# Fitting a nanobody to the toxin RelE

The addiction module toxin RelE from the Microgenomates group poses a problem of mixed chemistry. Hydrophobic side chains lie among charged ones, and a binder must cover the former without stranding the latter away from water or a partner. The binder here is a nanobody of 125 residues. All structures and binding outcomes are computed predictions, and none comes from an assay.

Target: MDLILSEDAEKDFLCLPKSQQAKVRKKFLALRDDPMSGKKLSGELSGYYSFRAWPYRVIYQINQTGKRIEVSAISHRQGAYK

Starting nanobody: QVQLVESGGGVVQTGDSLMLSCTVSGHTSSIRNLGWFRQTPRKQREFVAAIWTNDDYTIYGNSVKGRFTVSRDNAKNMVYLRMNSLKPEDTAVYFCAVARRILVGGVSESDYDYWGQGTQVTVSS

Structure prediction before any mutation:
């Protein structure tokens, strides 16, 4: 399944230190092979998933019609659940 | 506006090595991925290799893994494809391509925004 970053998620990604970008990229590559591996979210974030790339958390959706993983945000753990 | 010019193609024998170059000019600061693709007479454009501009992470197609190496020279705005242990099956027109967005995998030609005109590589048996 293809993986794409939103404009906001791309800005988040590029603001990470390079070592963290490498870690998050490895997690993105693994997620393409197993889209359901993240934690399914509930409440106001129903329909979203998350995975950890400590100290960051990545929020994404699975677009079944478009056969895409859509990354919405990458945030620091302390600010992740707005 | 990004312009791409490939060079270094030619006719070689099975087992030979060849290095392709791609000169990238224009608004290069927004480029996130650079890739190499090839097209055979069978009309399929096949992914060969890609490199990320932010940390030079590389990805290879299964048919070339272990034989080909993608690299870049930031100072010269150049991307290279070193091809070792060439086979007749490697005969194709090779294209350099760039994307302005972050691609995970970068294996689909539809993800690339700008393309070169291609350079022919022919591997004789």
């Amino acid at each position: 399944m293809d993986l794409i970053l939103s404009e906001d998620a791309e800005k988040d990604f590029l603001c990470l230190p390079k070592s963290q970008q490498a870690k998050v990229r490895k997690k993105f590559l693994a997620l393409r092979d197993d889209p359901m591996s993240g934690k399914k979210l509930s409440g106001e974030l129903s329909g979203y998933y998350s995975f950890r790339a400590w100290p960051y958390r990545v929020i994404y959706q699975i677009n079944q019609t478009g056969k895409r993983i859509e990354v919405s945000a990458i945030s620091h753990r302390q600010g992740a659940y707005k | 506006q990004v312009q791409l010019v490939e060079s270094g193609g030619g006719v070689v024998q099975t087992g030979d090595s060849l290095m392709l170059s791609c000169t990238v000019s224009g608004h290069t600061s927004s480029i996130r991925n650079l890739g190499w693709f090839r097209q055979t007479p069978r009309k399929q454009r096949e992914f060969v290799a890609a490199i990320w501009t932010n940390d030079d992470y590389t990805i290879y197609g299964n048919s070339v893994k272990g034989r080909f190496t993608v690299s870049r020279d930031n100072a010269k705005n150049m991307v290279y494809l070193r091809m070792n242990s060439l086979k007749p099956e490697d005969t194709a027109v090779y294209f350099c391509a760039v994307a302005r967005r972050i691609l995970v995998g970068g294996v689909s030609e539809s993800d690339y925004d700008y393309w070169g005109q291609g350079t022919q590589v022919t591997v004789s048996s």

Numbering is sequential along each chain, not by an antibody scheme. Each variant is made from, and compared with, the best design so far, called the working design.

## V104I

The predicted effect of V104I on binding is neutral. The edit adds a methylene group in CDR3, the third binding loop. Neither the starting design nor this variant can be placed reliably on RelE, and valine stays.

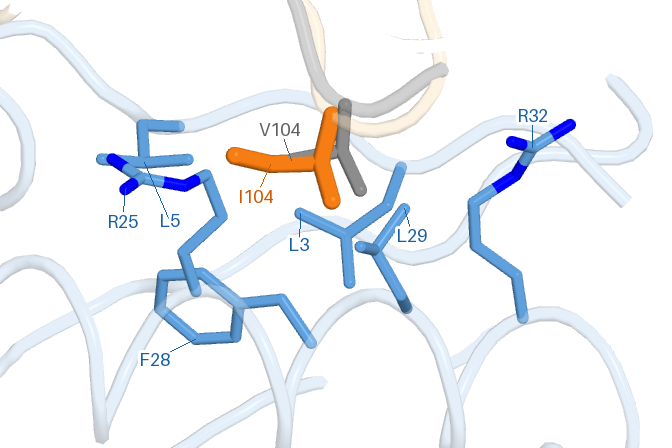
V104I is shown with the old side chain in gray, the new in orange, and target residues, including Leu3, Phe28 and Leu29, in blue. Only one of the repeated predictions is pictured each time, with dashes for its possible hydrogen bonds; the text follows the consensus of the predictions, so the two can differ.

## Y57M/R100G

With Y57M/R100G, modelled binding appears diminished. CDR2 loses an aromatic ring and CDR3 a positive charge, but without a dependable structure neither loss can be blamed. Both edits are dropped.

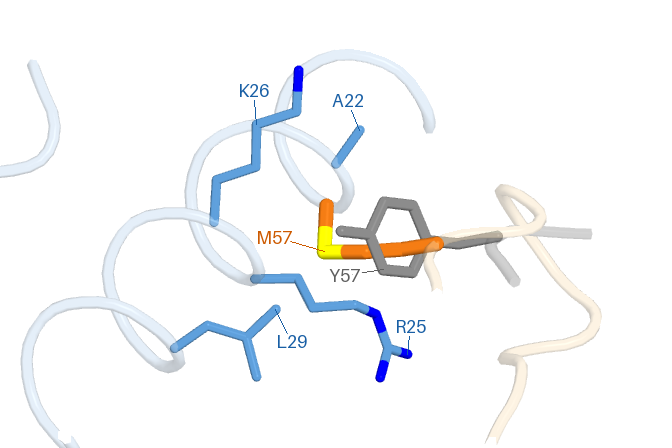
Y57M is shown with target Ala22, Arg25, Lys26 and Leu29.

## G106T/D111A

G106T/D111A is classed as neutral for predicted affinity. It replaces a flexible glycine and removes an acid, both in CDR3. The binding mode remains uncertain, and the pair is not kept.

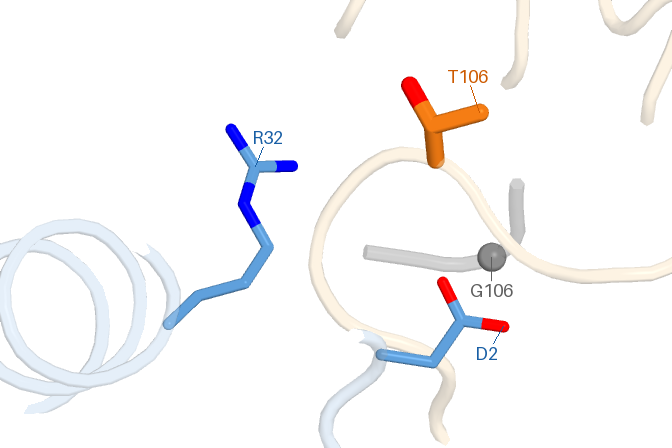
G106T is shown with target Asp2 and Arg32, the old binder laid onto the new pose.

## R101Y

The R101Y form is expected to grip RelE less tightly. An aromatic ring replaces a long cationic side chain in CDR3, with no trustworthy contacts to explain the result. Arginine stays.

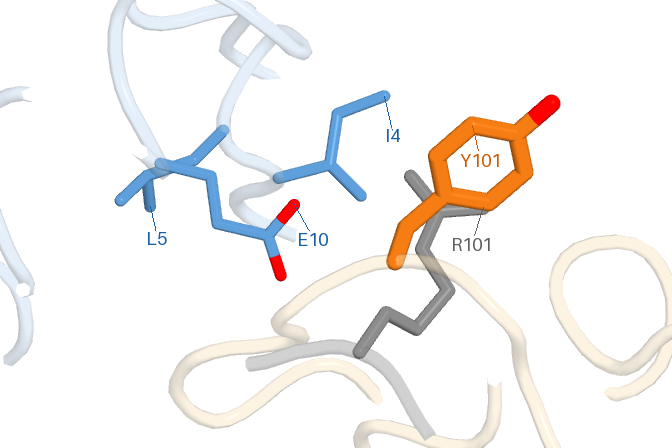
R101Y is shown with target Ile4, Leu5 and Glu10.

## R101P

The computed effect of R101P is detrimental. The complex is again poorly defined, but setbacks with residues as different as proline and tyrosine suggest that arginine itself contributes something. The starting sequence remains the working design.

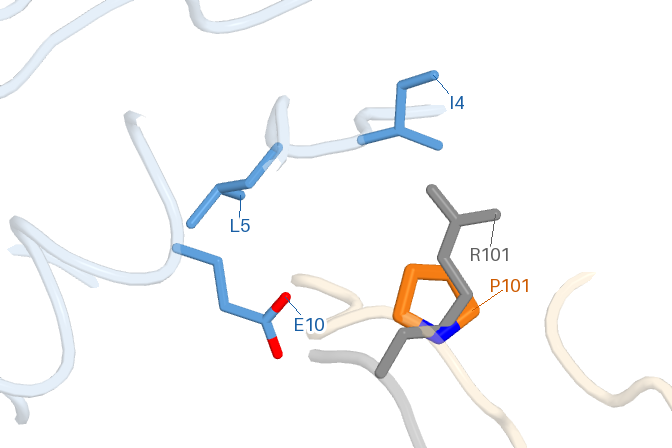
R101P is shown with target Ile4, Leu5 and Glu10.

## V107E

In the presence of V107E, predicted binding is enhanced. A well-defined complex emerges, in which the new CDR3 glutamate forms a salt bridge with target Arg32. Pairing these charges plausibly helps fix the nanobody's orientation, and the edit is carried forward.

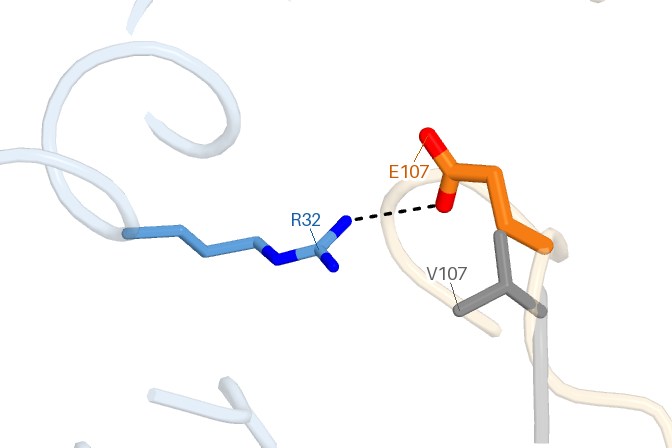
V107E is shown with target Arg32.

## R101T/L103E

R101T/L103E is predicted to be strongly affinity-reducing. In the working design, CDR3 Arg101 hydrogen-bonds to the backbone of target Leu5 and forms a salt bridge with target Glu10, while binder Leu103 has no lasting contact. The variant loses its defined placement and is discarded. Threonine's short, neutral side chain is a likely cause, though the new acid may share the blame.

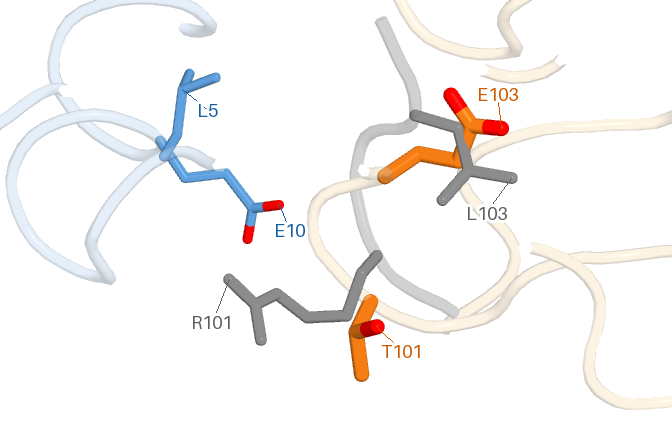
R101T/L103E is shown with target Leu5 and Glu10, the variant laid onto the earlier pose.

## N54L/D55E

The N54L/D55E form is modelled as gripping less tightly. Beforehand, CDR2 Asn54 hydrogen-bonds to target Gln21 and binder Asp55 rests against target Lys18; afterward, the arrangement is uncertain. Leucine's side chain cannot form that hydrogen bond, and glutamate lengthens the acid, so either edit could be responsible. Neither is kept.

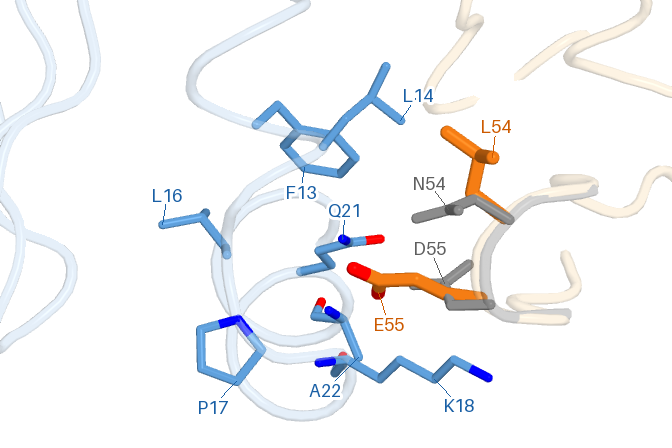
N54L/D55E, laid onto the earlier pose, is shown with target residues including Leu14, Lys18 and Gln21.

## S108N/D111L

The prediction classes S108N/D111L as strongly affinity-enhancing. In CDR3, Ser108 has no stable partner, whereas Asn108 lies against target Asp2 and hydrogen-bonds to it. Binder Asp111 holds a negative charge near that same acid, while Leu111 just grazes target Asp2 and Ile4. Elsewhere, the nanobody's own Arg32 gains packing and a salt bridge with target Glu10.

Exchanging repulsion for a hydrogen bond probably helps, but the edits' shares are unknown, and removing Asp111 brings no gain in the earlier G106T/D111A variant. Both edits join the working design.

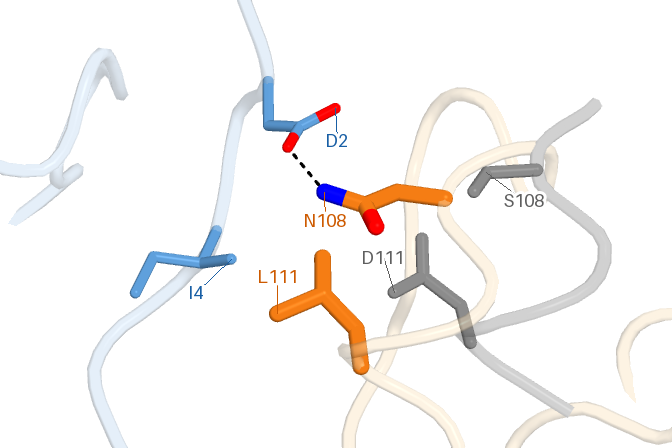
S108N/D111L is shown with target Asp2 and Ile4.

## N54W/Y57W

The effect of N54W/Y57W on predicted binding is favorable. In CDR2, Trp54 retains asparagine's packing against target Leu14 and its hydrogen bond to Gln21, and also reaches Phe13. Binder Trp57 keeps tyrosine's contact with target Arg25 and extends to Leu29. Indole, a broad nonpolar ring with a hydrogen-bond donor, seems suited to this helical surface.

CDR3 adjusts too: the Val104 backbone gains hydrogen bonds to target Arg32 and the Leu3 backbone, and binder Ile102 trades target Phe13 for Leu5. Binder Arg32 loses packing against target Glu10 and Leu14. Both edits are kept, with their separate contributions unresolved.

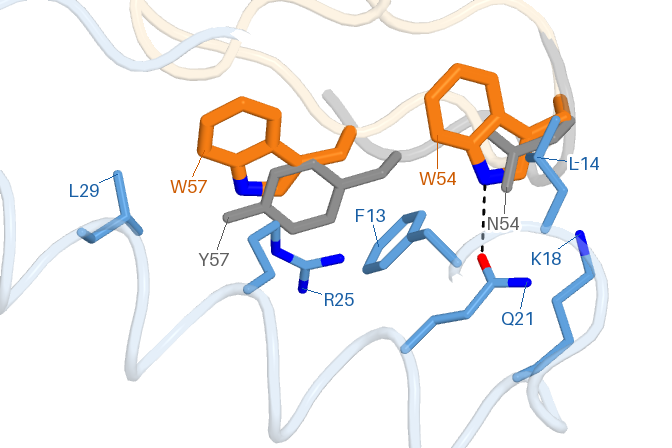
N54W/Y57W is shown with target residues including Phe13, Leu14, Gln21, Arg25 and Leu29.

## W52S/I59V

With W52S/I59V, computed binding appears diminished. CDR2 Trp52 lies against target Phe13 and Arg25, whereas serine only brushes Arg25. Shortening binder Ile59 removes a marginal contact with target Arg32. Binder Trp54 and Ile102 find new packing, but Val104 loses its backbone hydrogen bonds. The missing indole is the likelier cause, although it is not tested alone, and the pair is set aside.

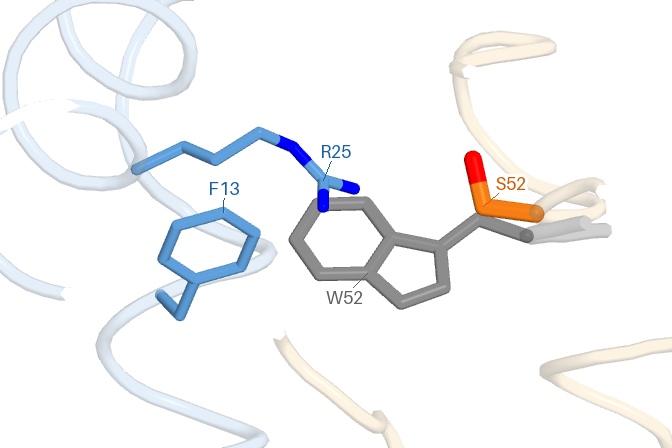
W52S is shown with target Phe13 and Arg25.

## G106F

The G106F form is predicted to hold RelE less tightly. CDR3 Gly106 makes no persistent contact, and phenylalanine merely skims target Leu29 and Arg32, while binder Ile102 loses target Leu5. The ring may disturb the loop for little return, and glycine stays.

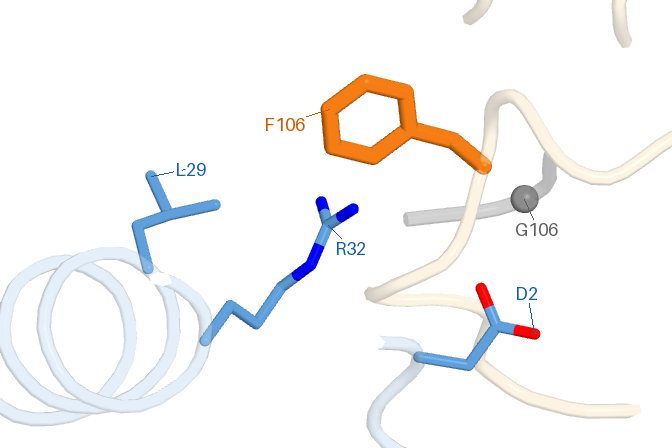
G106F is shown with target Asp2, Leu29 and Arg32.

## W57D

W57D is classed as sharply reducing predicted affinity. Aspartate forms a salt bridge with target Arg25 but gives up tryptophan's packing against Arg25 and Leu29. The losses spread, as binder Trp52, Trp54 and Ile102 lose their respective interactions with target Phe13, Gln21 and Leu5. A charge pair apparently cannot replace a broad ring here, and the edit is dropped.

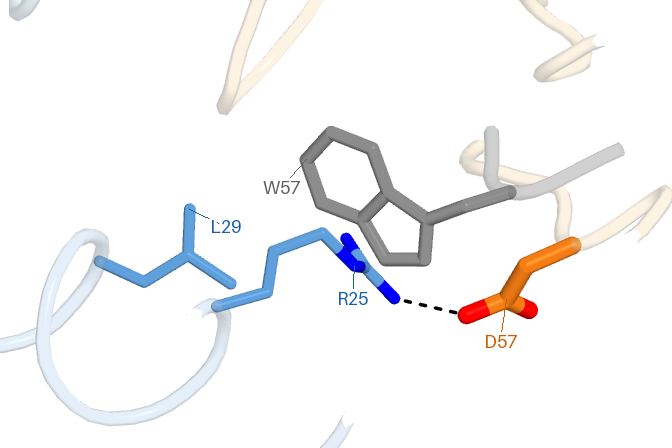
W57D is shown with target Arg25 and Leu29.

## G105N

The modelled effect of G105N is severely detrimental. CDR3 Gly105 scarcely meets target Arg32, whereas asparagine presses against target Asp2 and Arg32 and hydrogen-bonds to the Leu3 backbone. Binder Ile102 also gains target Phe13. However, binder Val104 loses its own backbone bond to Leu3. Asparagine may compete for that partner or alter a turn that needs glycine, and it is not kept.

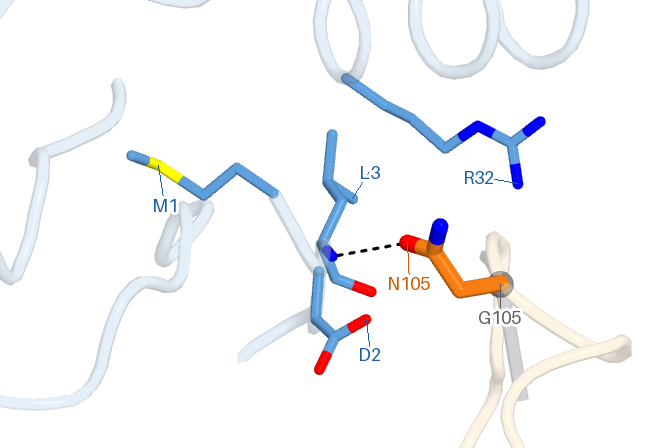
G105N is shown with target Met1, Asp2, Leu3 and Arg32.

## V104E

In the presence of V104E, predicted binding is greatly diminished. CDR3 Val104 nestles against target Leu3, Phe28 and Leu29, and with glutamate no reliable complex remains. Burying a carboxylate among these nonpolar groups is probably too costly. The working design is unchanged.

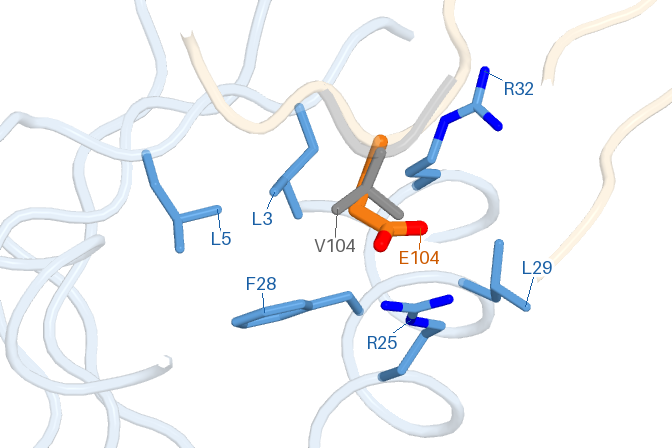
V104E is shown with target residues including Leu3, Phe28 and Leu29.

## V104F

The V104F form is expected to grip RelE more tightly. Phenylalanine keeps valine's contacts with target Leu3 and Phe28, leaves Leu29, and reaches Leu5, Phe13 and Arg25. Its backbone still bonds to target Arg32, though the bond to Leu3 is no longer evident. The backbone of binder Trp54 gains a hydrogen bond to target Lys18, while binder Ile102 loses target Leu5.

The ring appears to fill a hydrophobic space between strand and helices. Isoleucine may be too small a step to do so, although its neutral result comes from a different background. V104F is kept.

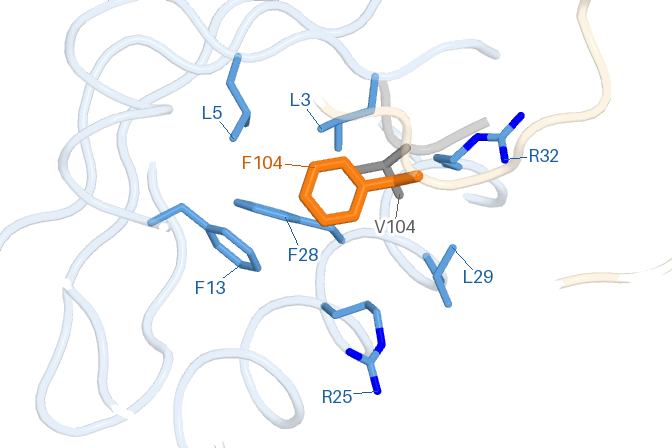
V104F is shown with target residues including Leu3, Leu5, Phe13, Arg25 and Phe28.

## The resulting design

The best design overall carries N54W/Y57W/V104F/V107E/S108N/D111L. It is predicted to bind far better than the start, with a confidently modelled interface.

Final nanobody: QVQLVESGGGVVQTGDSLMLSCTVSGHTSSIRNLGWFRQTPRKQREFVAAIWTWDDWTIYGNSVKGRFTVSRDNAKNMVYLRMNSLKPEDTAVYFCAVARRILFGGENESLYDYWGQGTQVTVSS

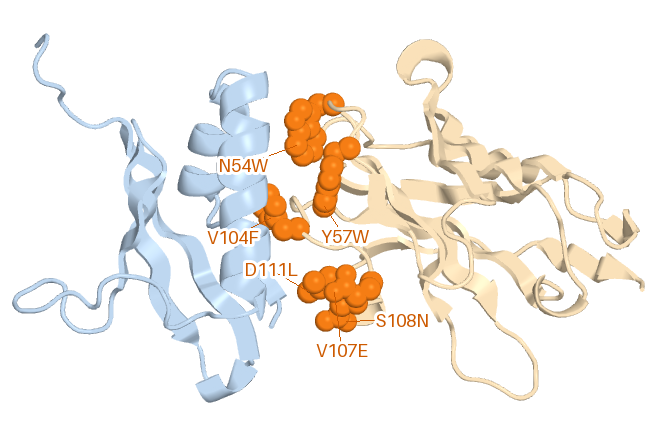
The final complex is shown with RelE in pale blue, the nanobody in pale orange, and side chains that differ from the start as orange spheres.

## What RelE asks of a binder

The predictions favor an aromatic center. Binder Phe104 covers the hydrophobic patch around target Leu3, Leu5, Phe13 and Phe28. Tryptophans at binder positions 52, 54 and 57 spread over the target helices, from Phe13 and Leu14 to Arg25 and Leu29, while binder Ile102 lies against target Glu10 and Leu14.

Around this center they favor matched polar groups: binder Arg101 at the target Leu5 backbone, Glu107 opposite target Arg32, and Asn108 with an uncharged Leu111 beside target Asp2.

They disfavor acids at binder positions 57 and 104, replacement of Arg101, and probably a small residue at 52. Binder Gly105 and Gly106 seem best left alone, since an added contact can cost more in loop geometry than it returns.